Student: The target is a phospholipid-binding protein from Cyanobacteriota: MQSLVATGHTIRGVCYAKTNYLSQSIAALSAIPPERVGLNGEYDYYGLAKRIKTSFHGQVGREAVKQLTVKQRGSAVILSGQVDTLELLDQLVDLALHTEGTTHVEVHDVQVNVLELAQSVRVA

The starting nanobody, numbered sequentially along its chain, is: QVQLQESGGGLVQPGGSLRLSCAASGFALSGNTMYWVRQAPEKGLEWVSTILSVIGISYYKDSVKGRFTVSRDNAKNTLYLQMNSLKPEDAAQYYCAKLAGFPNSSRGILDSRGQGTQVTVSS

Backbone model:
Amino acid sequence: MQSLVATGHTIRGVCYAKTNYLSQSIAALSAIPPERVGLNGEYDYYGLAKRIKTSFHGQVGREAVKQLTVKQRGSAVILSGQVDTLELLDQLVDLALHTEGTTHVEVHDVQVNVLELAQSVRVA
Amino acid sequence: QVQLQESGGGLVQPGGSLRLSCAASGFALSGNTMYWVRQAPEKGLEWVSTILSVIGISYYKDSVKGRFTVSRDNAKNTLYLQMNSLKPEDAAQYYCAKLAGFPNSSRGILDSRGQGTQVTVSS
Repeated sequence: MQSLVATGHTIRGVCYAKTNYLSQSIAALSAIPPERVGLNGEYDYYGLAKRIKTSFHGQVGREAVKQLTVKQRGSAVILSGQVDTLELLDQLVDLALHTEGTTHVEVHDVQVNVLELAQSVRVA
Repeated sequence: QVQLQESGGGLVQPGGSLRLSCAASGFALSGNTMYWVRQAPEKGLEWVSTILSVIGISYYKDSVKGRFTVSRDNAKNTLYLQMNSLKPEDAAQYYCAKLAGFPNSSRGILDSRGQGTQVTVSS
């Protein structure tokens, strides 16, 4: 169930992953719960949050998420802070949802700096 | 195999309404930001509307704001564009499209689109 809402520049809510195959991925191949798999495959209590942060940095750059906080509560990913645009936040939530070990993403009052943006669309 | 199929275009008088449909297969709409774009003869593609993949908030080109509404039905995996108060300037081939990659600051490169559906507005 997807339940993100905007109130002014603030976004809040919860998005759930398609999790039918999570137990088949990491847990079936190791004793480590998927959300506790670290950056190098080792046990890491905060492995999911670290993998999410690394993925964000790689996909959109450190500058884009420098004011965004990524936390983990079990298999829940918690986002708070600020991002520049709704498109960026939407992409980050989607990326988090597709990271192994995530069951859902909680958006805790994330501020969006530019609320409305006309998109330029290019065809390749 | 990602496929998009637009329908619902036609001929209407100025002030009339049409509802366009975009049936998606090979991927789920609920996980993808979707776009409506249009192309008039001998013109480039023009952005019309966006609906965000997870958040579900919609954007509109200024000239259609208040007249057009994008929506989706995740159970039917179908995107819609309700067009009201149509004007001659809205006449175009309309396409739904899915974005490629992660546009960060400037890159709205379309990954896939359908064959389009023609909207004609005659006076």

Tutor: All the structures and outcomes here come from computational predictions of the binding interface, not from measurements.

Student: If the binder's Leu52Thr variant were built, would it beat the starting design?

Tutor: Probably not; it is predicted to fall short. Leu52, in CDR2, rests against the target's Leu86, Glu87 and Asp90. With threonine, no reliable binding pose emerges. Its shorter side chain, branched close to the backbone, may fit that patch poorly. The starting design remains the baseline.

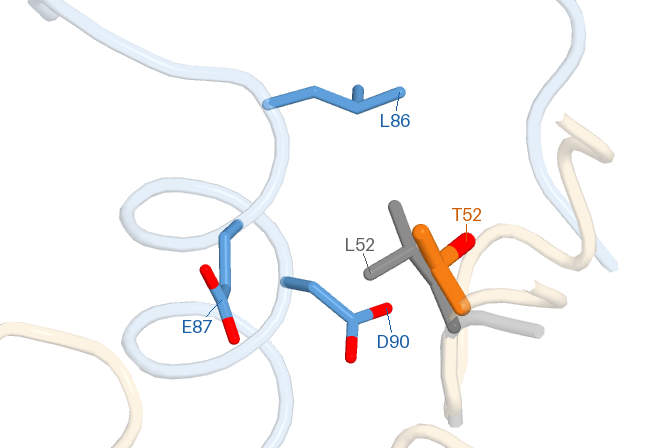
Leu52Thr beside target Leu86, Glu87 and Asp90, with the old side chain gray, the new one orange and target residues blue. These views use one predicted model apiece and draw its polar contacts as dashes; a bond that most other predictions lack is treated as absent in the text.

Student: Does Val54Thr make the binder less effective?

Tutor: No, it is predicted to be far more effective. In CDR2, Val54 touches the target's Cys15, Asp90, Val93 and Asp94, and its backbone hydrogen-bonds to Asp90. Threonine keeps that bond and the packing against Val93 and Asp94, and adds a hydrogen bond to Asp94. The binder's Ile55 also reaches target Val93. Swapping a methyl for a hydroxyl plausibly suits this acidic helix without adding bulk. This becomes the baseline.

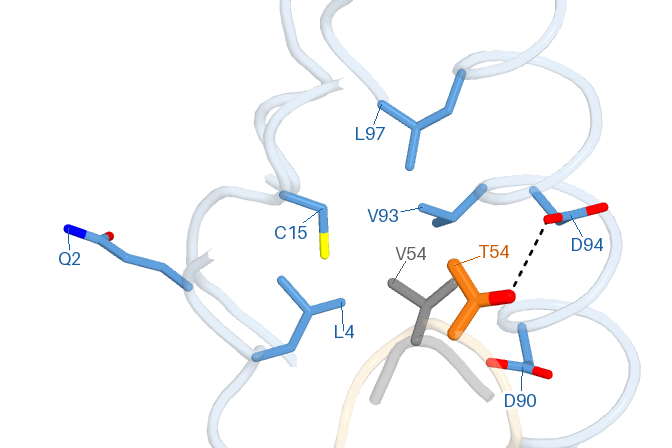
Val54Thr with target Cys15, Asp90, Val93 and Asp94.

Student: Is binding preserved with Ser53Tyr?

Tutor: No, predicted binding drops sharply. The binder's Ser53 hydrogen-bonds to target Asp90 through both backbone and side chain. The tyrosine variant cannot be placed with confidence, perhaps because its ring has no room so near the helix.

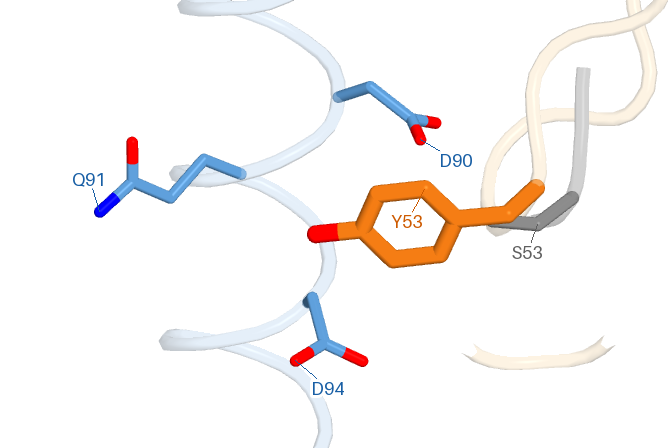
Ser53Tyr with target Asp90, Gln91 and Asp94.

Student: With Leu52Arg, Thr54His and Gly108Asn, does the binder hold on as well as the baseline?

Tutor: No, it is expected to hold on far less well. Larger side chains replace both Leu52 and Thr54 against the target helix, while Gly108, in CDR3, is a residue that shares a backbone hydrogen bond with target Arg122. There is no dependable pose, and the blame cannot be divided among the mutations.

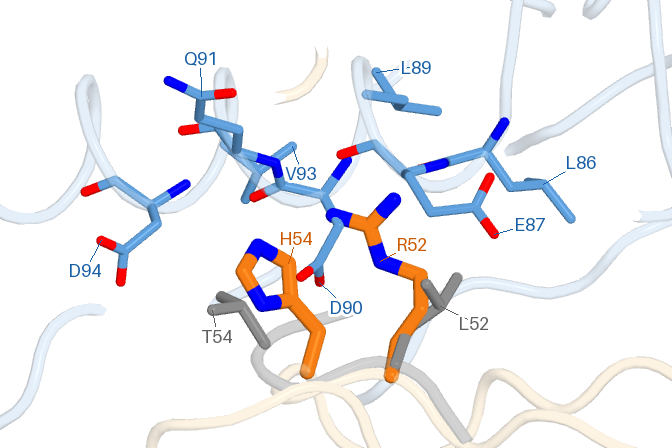
Thr54His and Leu52Arg, laid onto the baseline's pose, near target Leu86, Glu87, Asp90 and Asp94.

Student: What is the expected outcome of Thr50Leu, Leu52Pro and Ile57Leu?

Tutor: Probably much weaker binding. In the baseline's CDR2, Thr50 only grazes target Glu87, Leu52 lies on the helix, and Ile57 meets the target's hydrophobic Leu4, Ile11 and Leu86. The variant's placement is uncertain. Proline could distort the loop, though either new leucine might also fit badly.

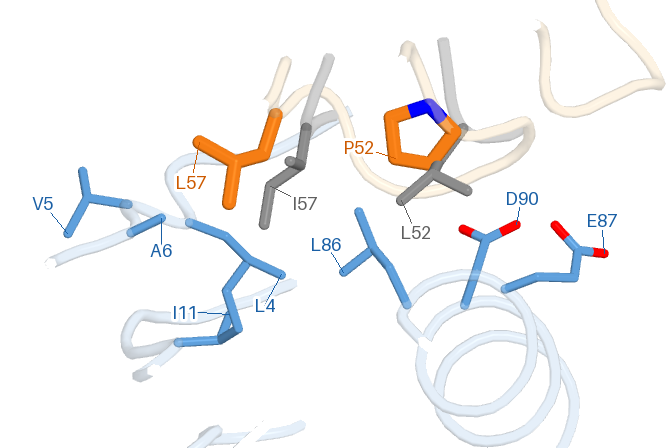
Ile57Leu and Leu52Pro with target Leu4, Ile11, Leu86, Glu87 and Asp90.

Student: True or false: Ser53Ala, Ile55Leu and Asn104Gly together weaken the binder.

Tutor: False; predicted binding barely shifts. Ala53 gives up serine's hydrogen bonds and just brushes target Asp90. Leu55 keeps isoleucine's contacts with target Leu4, Leu89, Asp90 and Val93, and binder position 104 has no steady contact either way. Thr54 loses its bond to target Asp94, and Ile57 leaves target Leu4 and Leu86. The contacts don't explain why these losses cost so little. The baseline stays.

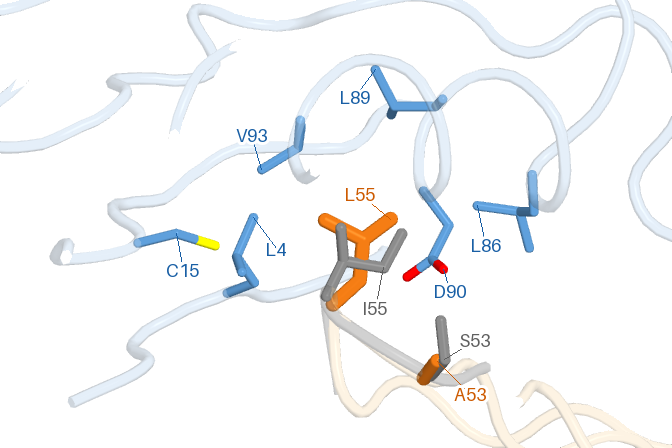
Ile55Leu and Ser53Ala with target Leu4, Leu89, Asp90 and Val93.

Student: Would a variant with Thr54Ile, Tyr59Arg and Gly108Ala beat the baseline?

Tutor: Probably not; it is predicted to fall far short. Ile54 has no hydroxyl to offer target Asp94. In CDR2, Tyr59 lies against target Leu86, Leu115 and Glu116 and hydrogen-bonds to Glu87, whereas arginine keeps only Leu86, despite the acidic partners on offer. Ala108 loses the backbone bond to target Arg122. The whole pose shifts too, so no loss can be pinned on one mutation.

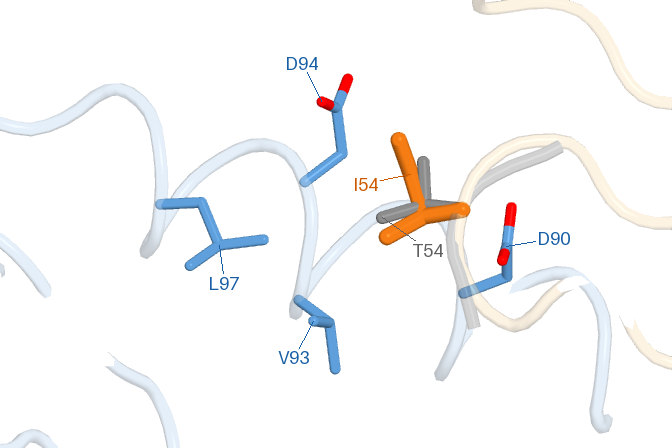
Thr54Ile with target Asp90, Val93, Asp94 and Leu97.

Student: Do Gly101Arg, Ser105Gly and Gly108Pro make the binder less effective?

Tutor: No, more effective, according to the prediction. All lie in CDR3, where positions 101 and 105 make no lasting target contact before or after. Pro108 trades glycine's backbone bond to target Arg122 for packing against target Leu117. The binder's Trp47 and Arg107 gain hydrogen bonds to the target backbone at Gln119 and Ser120, respectively, although Ser53 loses its backbone bond to target Asp90. Proline may steady the loop beside the target's tail, but this round doesn't isolate it. All three mutations enter the baseline.

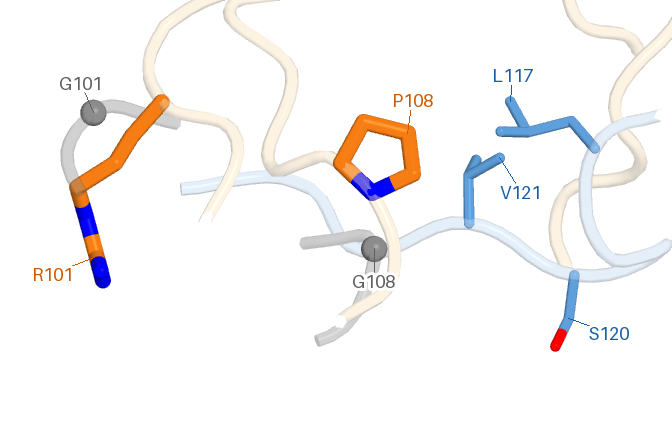
Gly108Pro and Gly101Arg with target Leu117, Ser120 and Val121.

Student: Is binding preserved with Leu52Gly, Ser53Trp and Ile55Leu?

Tutor: No, computed binding is greatly reduced, and no convincing pose appears. Glycine removes the side chain that covers target Leu86, Glu87 and Asp90, while tryptophan puts a large ring where serine bonds to Asp90. These seem likelier culprits than Ile55Leu, which is tolerated in an earlier combination.

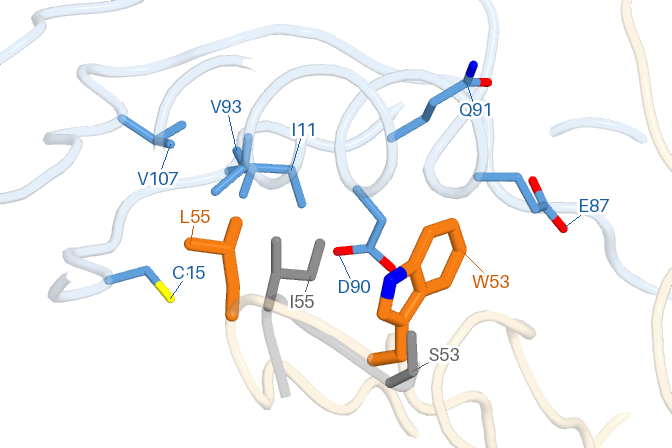
Ile55Leu and Ser53Trp with target Cys15, Glu87, Asp90 and Val93.

Student: Does the Leu52Ile variant still hold on as well?

Tutor: No, its predicted hold is far weaker. Leucine's contacts with target Leu86, Glu87 and Asp90 give way to an uncertain pose. Isoleucine is just as large and also hydrophobic but, like threonine, branches next to the backbone, which suggests that shape matters here.

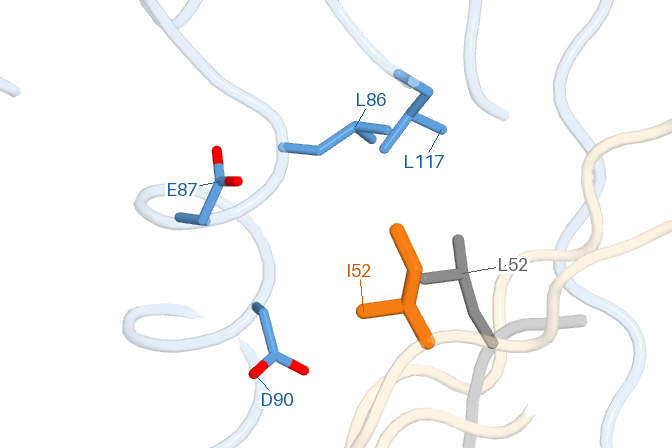
Leu52Ile with target Leu86, Glu87, Asp90 and Leu117.

Student: What should we expect from Ile109Glu?

Tutor: Probably unchanged binding. In CDR3, Ile109 touches Ala124 at the target's very end, and glutamate does the same. That contact apparently doesn't need a hydrophobic side chain. The baseline keeps isoleucine.

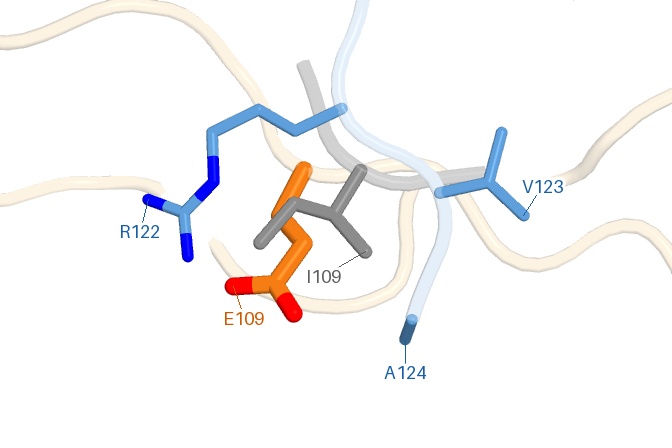
Ile109Glu with target Arg122, Val123 and Ala124.

Student: True or false: Ile55Arg makes a weaker binder.

Tutor: True, much weaker in the prediction. The binder's Ile55 nestles among target Leu4, Leu89, Asp90 and Val93, with backbone hydrogen bonds to Leu4 and Asp90. Arginine yields no trustworthy pose. A long, charged side chain is probably hard to bury in this largely hydrophobic spot, even with an aspartate close by.

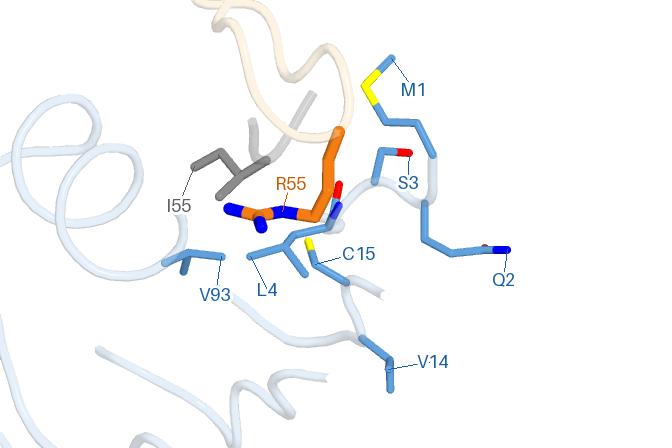
Ile55Arg, laid onto the baseline's pose, near target Leu4, Cys15 and Val93.

Student: If Phe102Ile, Pro103Lys and Leu110Ile were combined, would they beat the baseline?

Tutor: Probably not; the designs are predicted to be about even. Among these CDR3 residues, Ile102 keeps phenylalanine's contact with target Glu87, adding Leu88 and a backbone bond to Gln91. Lys103 only skims target Gln59. Ile110 retains the packing on target Val121 and the backbone bonds to Arg122 and Ala124, and adds Val123. Losses elsewhere, including Trp47's bond to target Gln119, may offset the gains. The baseline is unchanged.

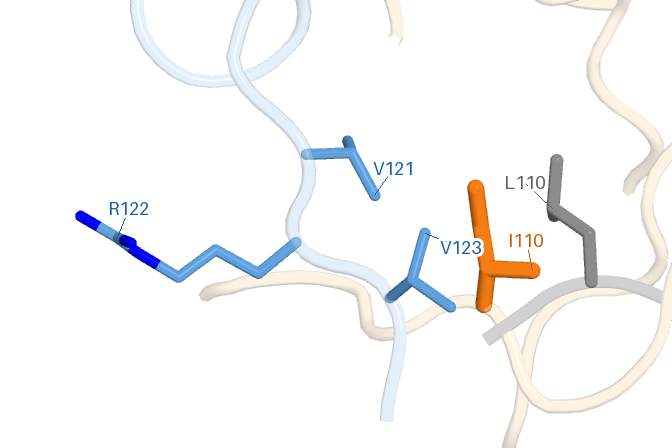
Leu110Ile with target Val121, Arg122 and Val123.

Student: Do Ser30Phe, Leu52Arg and Ile109Tyr make the binder less effective?

Tutor: Yes, it is predicted to be far less effective, with no clear pose. Ser30, in CDR1, has no steady target contact, and Ile109 touches only target Ala124. Losing Leu52's fit against the helix is the natural suspect, given the earlier rounds, but the new aromatic rings could contribute.

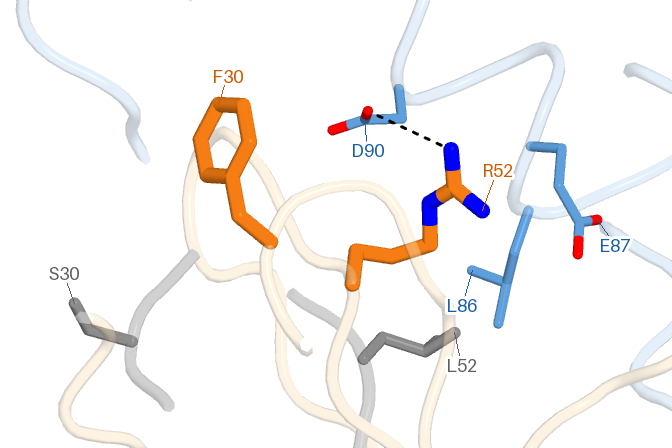
Leu52Arg and Ser30Phe with target Leu86, Glu87 and Asp90.

Student: Is binding preserved with Phe102Leu?

Tutor: No, modelled binding falls steeply. The binder's Phe102 leans on target Glu87, and the leucine variant cannot be reliably positioned. Isoleucine is tolerated here alongside other mutations, so a simple need for a ring doesn't fit, and the contacts leave this result unexplained.

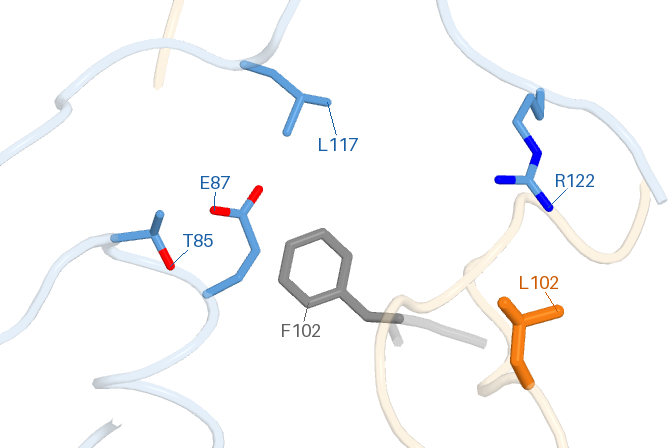
Phe102Leu, laid onto the baseline's pose, near target Thr85, Glu87, Leu117 and Arg122.

Student: Which design comes out best overall?

Tutor: The one carrying Val54Thr, Gly101Arg, Ser105Gly and Gly108Pro. It is predicted to bind far better than the start, with moderate confidence in the modelled interface. Its sequence is: QVQLQESGGGLVQPGGSLRLSCAASGFALSGNTMYWVRQAPEKGLEWVSTILSTIGISYYKDSVKGRFTVSRDNAKNTLYLQMNSLKPEDAAQYYCAKLARFPNGSRPILDSRGQGTQVTVSS

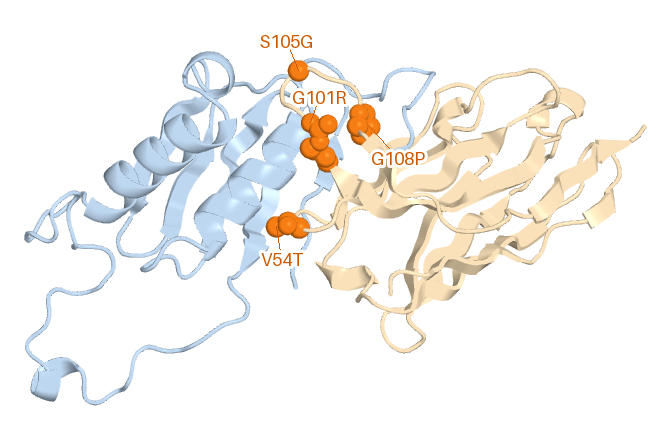
The whole final complex, with the target pale blue, the binder pale orange and the side chains that differ from the start as orange spheres.

Student: So what does this target want from a binder?

Tutor: The predictions favor a CDR2 closely fitted to the target helix from Leu86 to Asp94. On the binder, that means leucine at 52, a small residue at 53, threonine's compact polar side chain at 54, aliphatic residues at 55 and 57, and Tyr59 to hydrogen-bond with target Glu87, though 57 and 59 are only varied in combinations.

They also favor holding the target's tail, through packing by the binder's Tyr35, Trp47 and Pro108 and hydrogen bonds from Trp47, Arg107 and Leu110 to its backbone. Binder position 109 tolerates glutamate. The changes to avoid are replacing Leu52, even with isoleucine, and placing a large ring at 53, arginine at 55 or leucine at 102.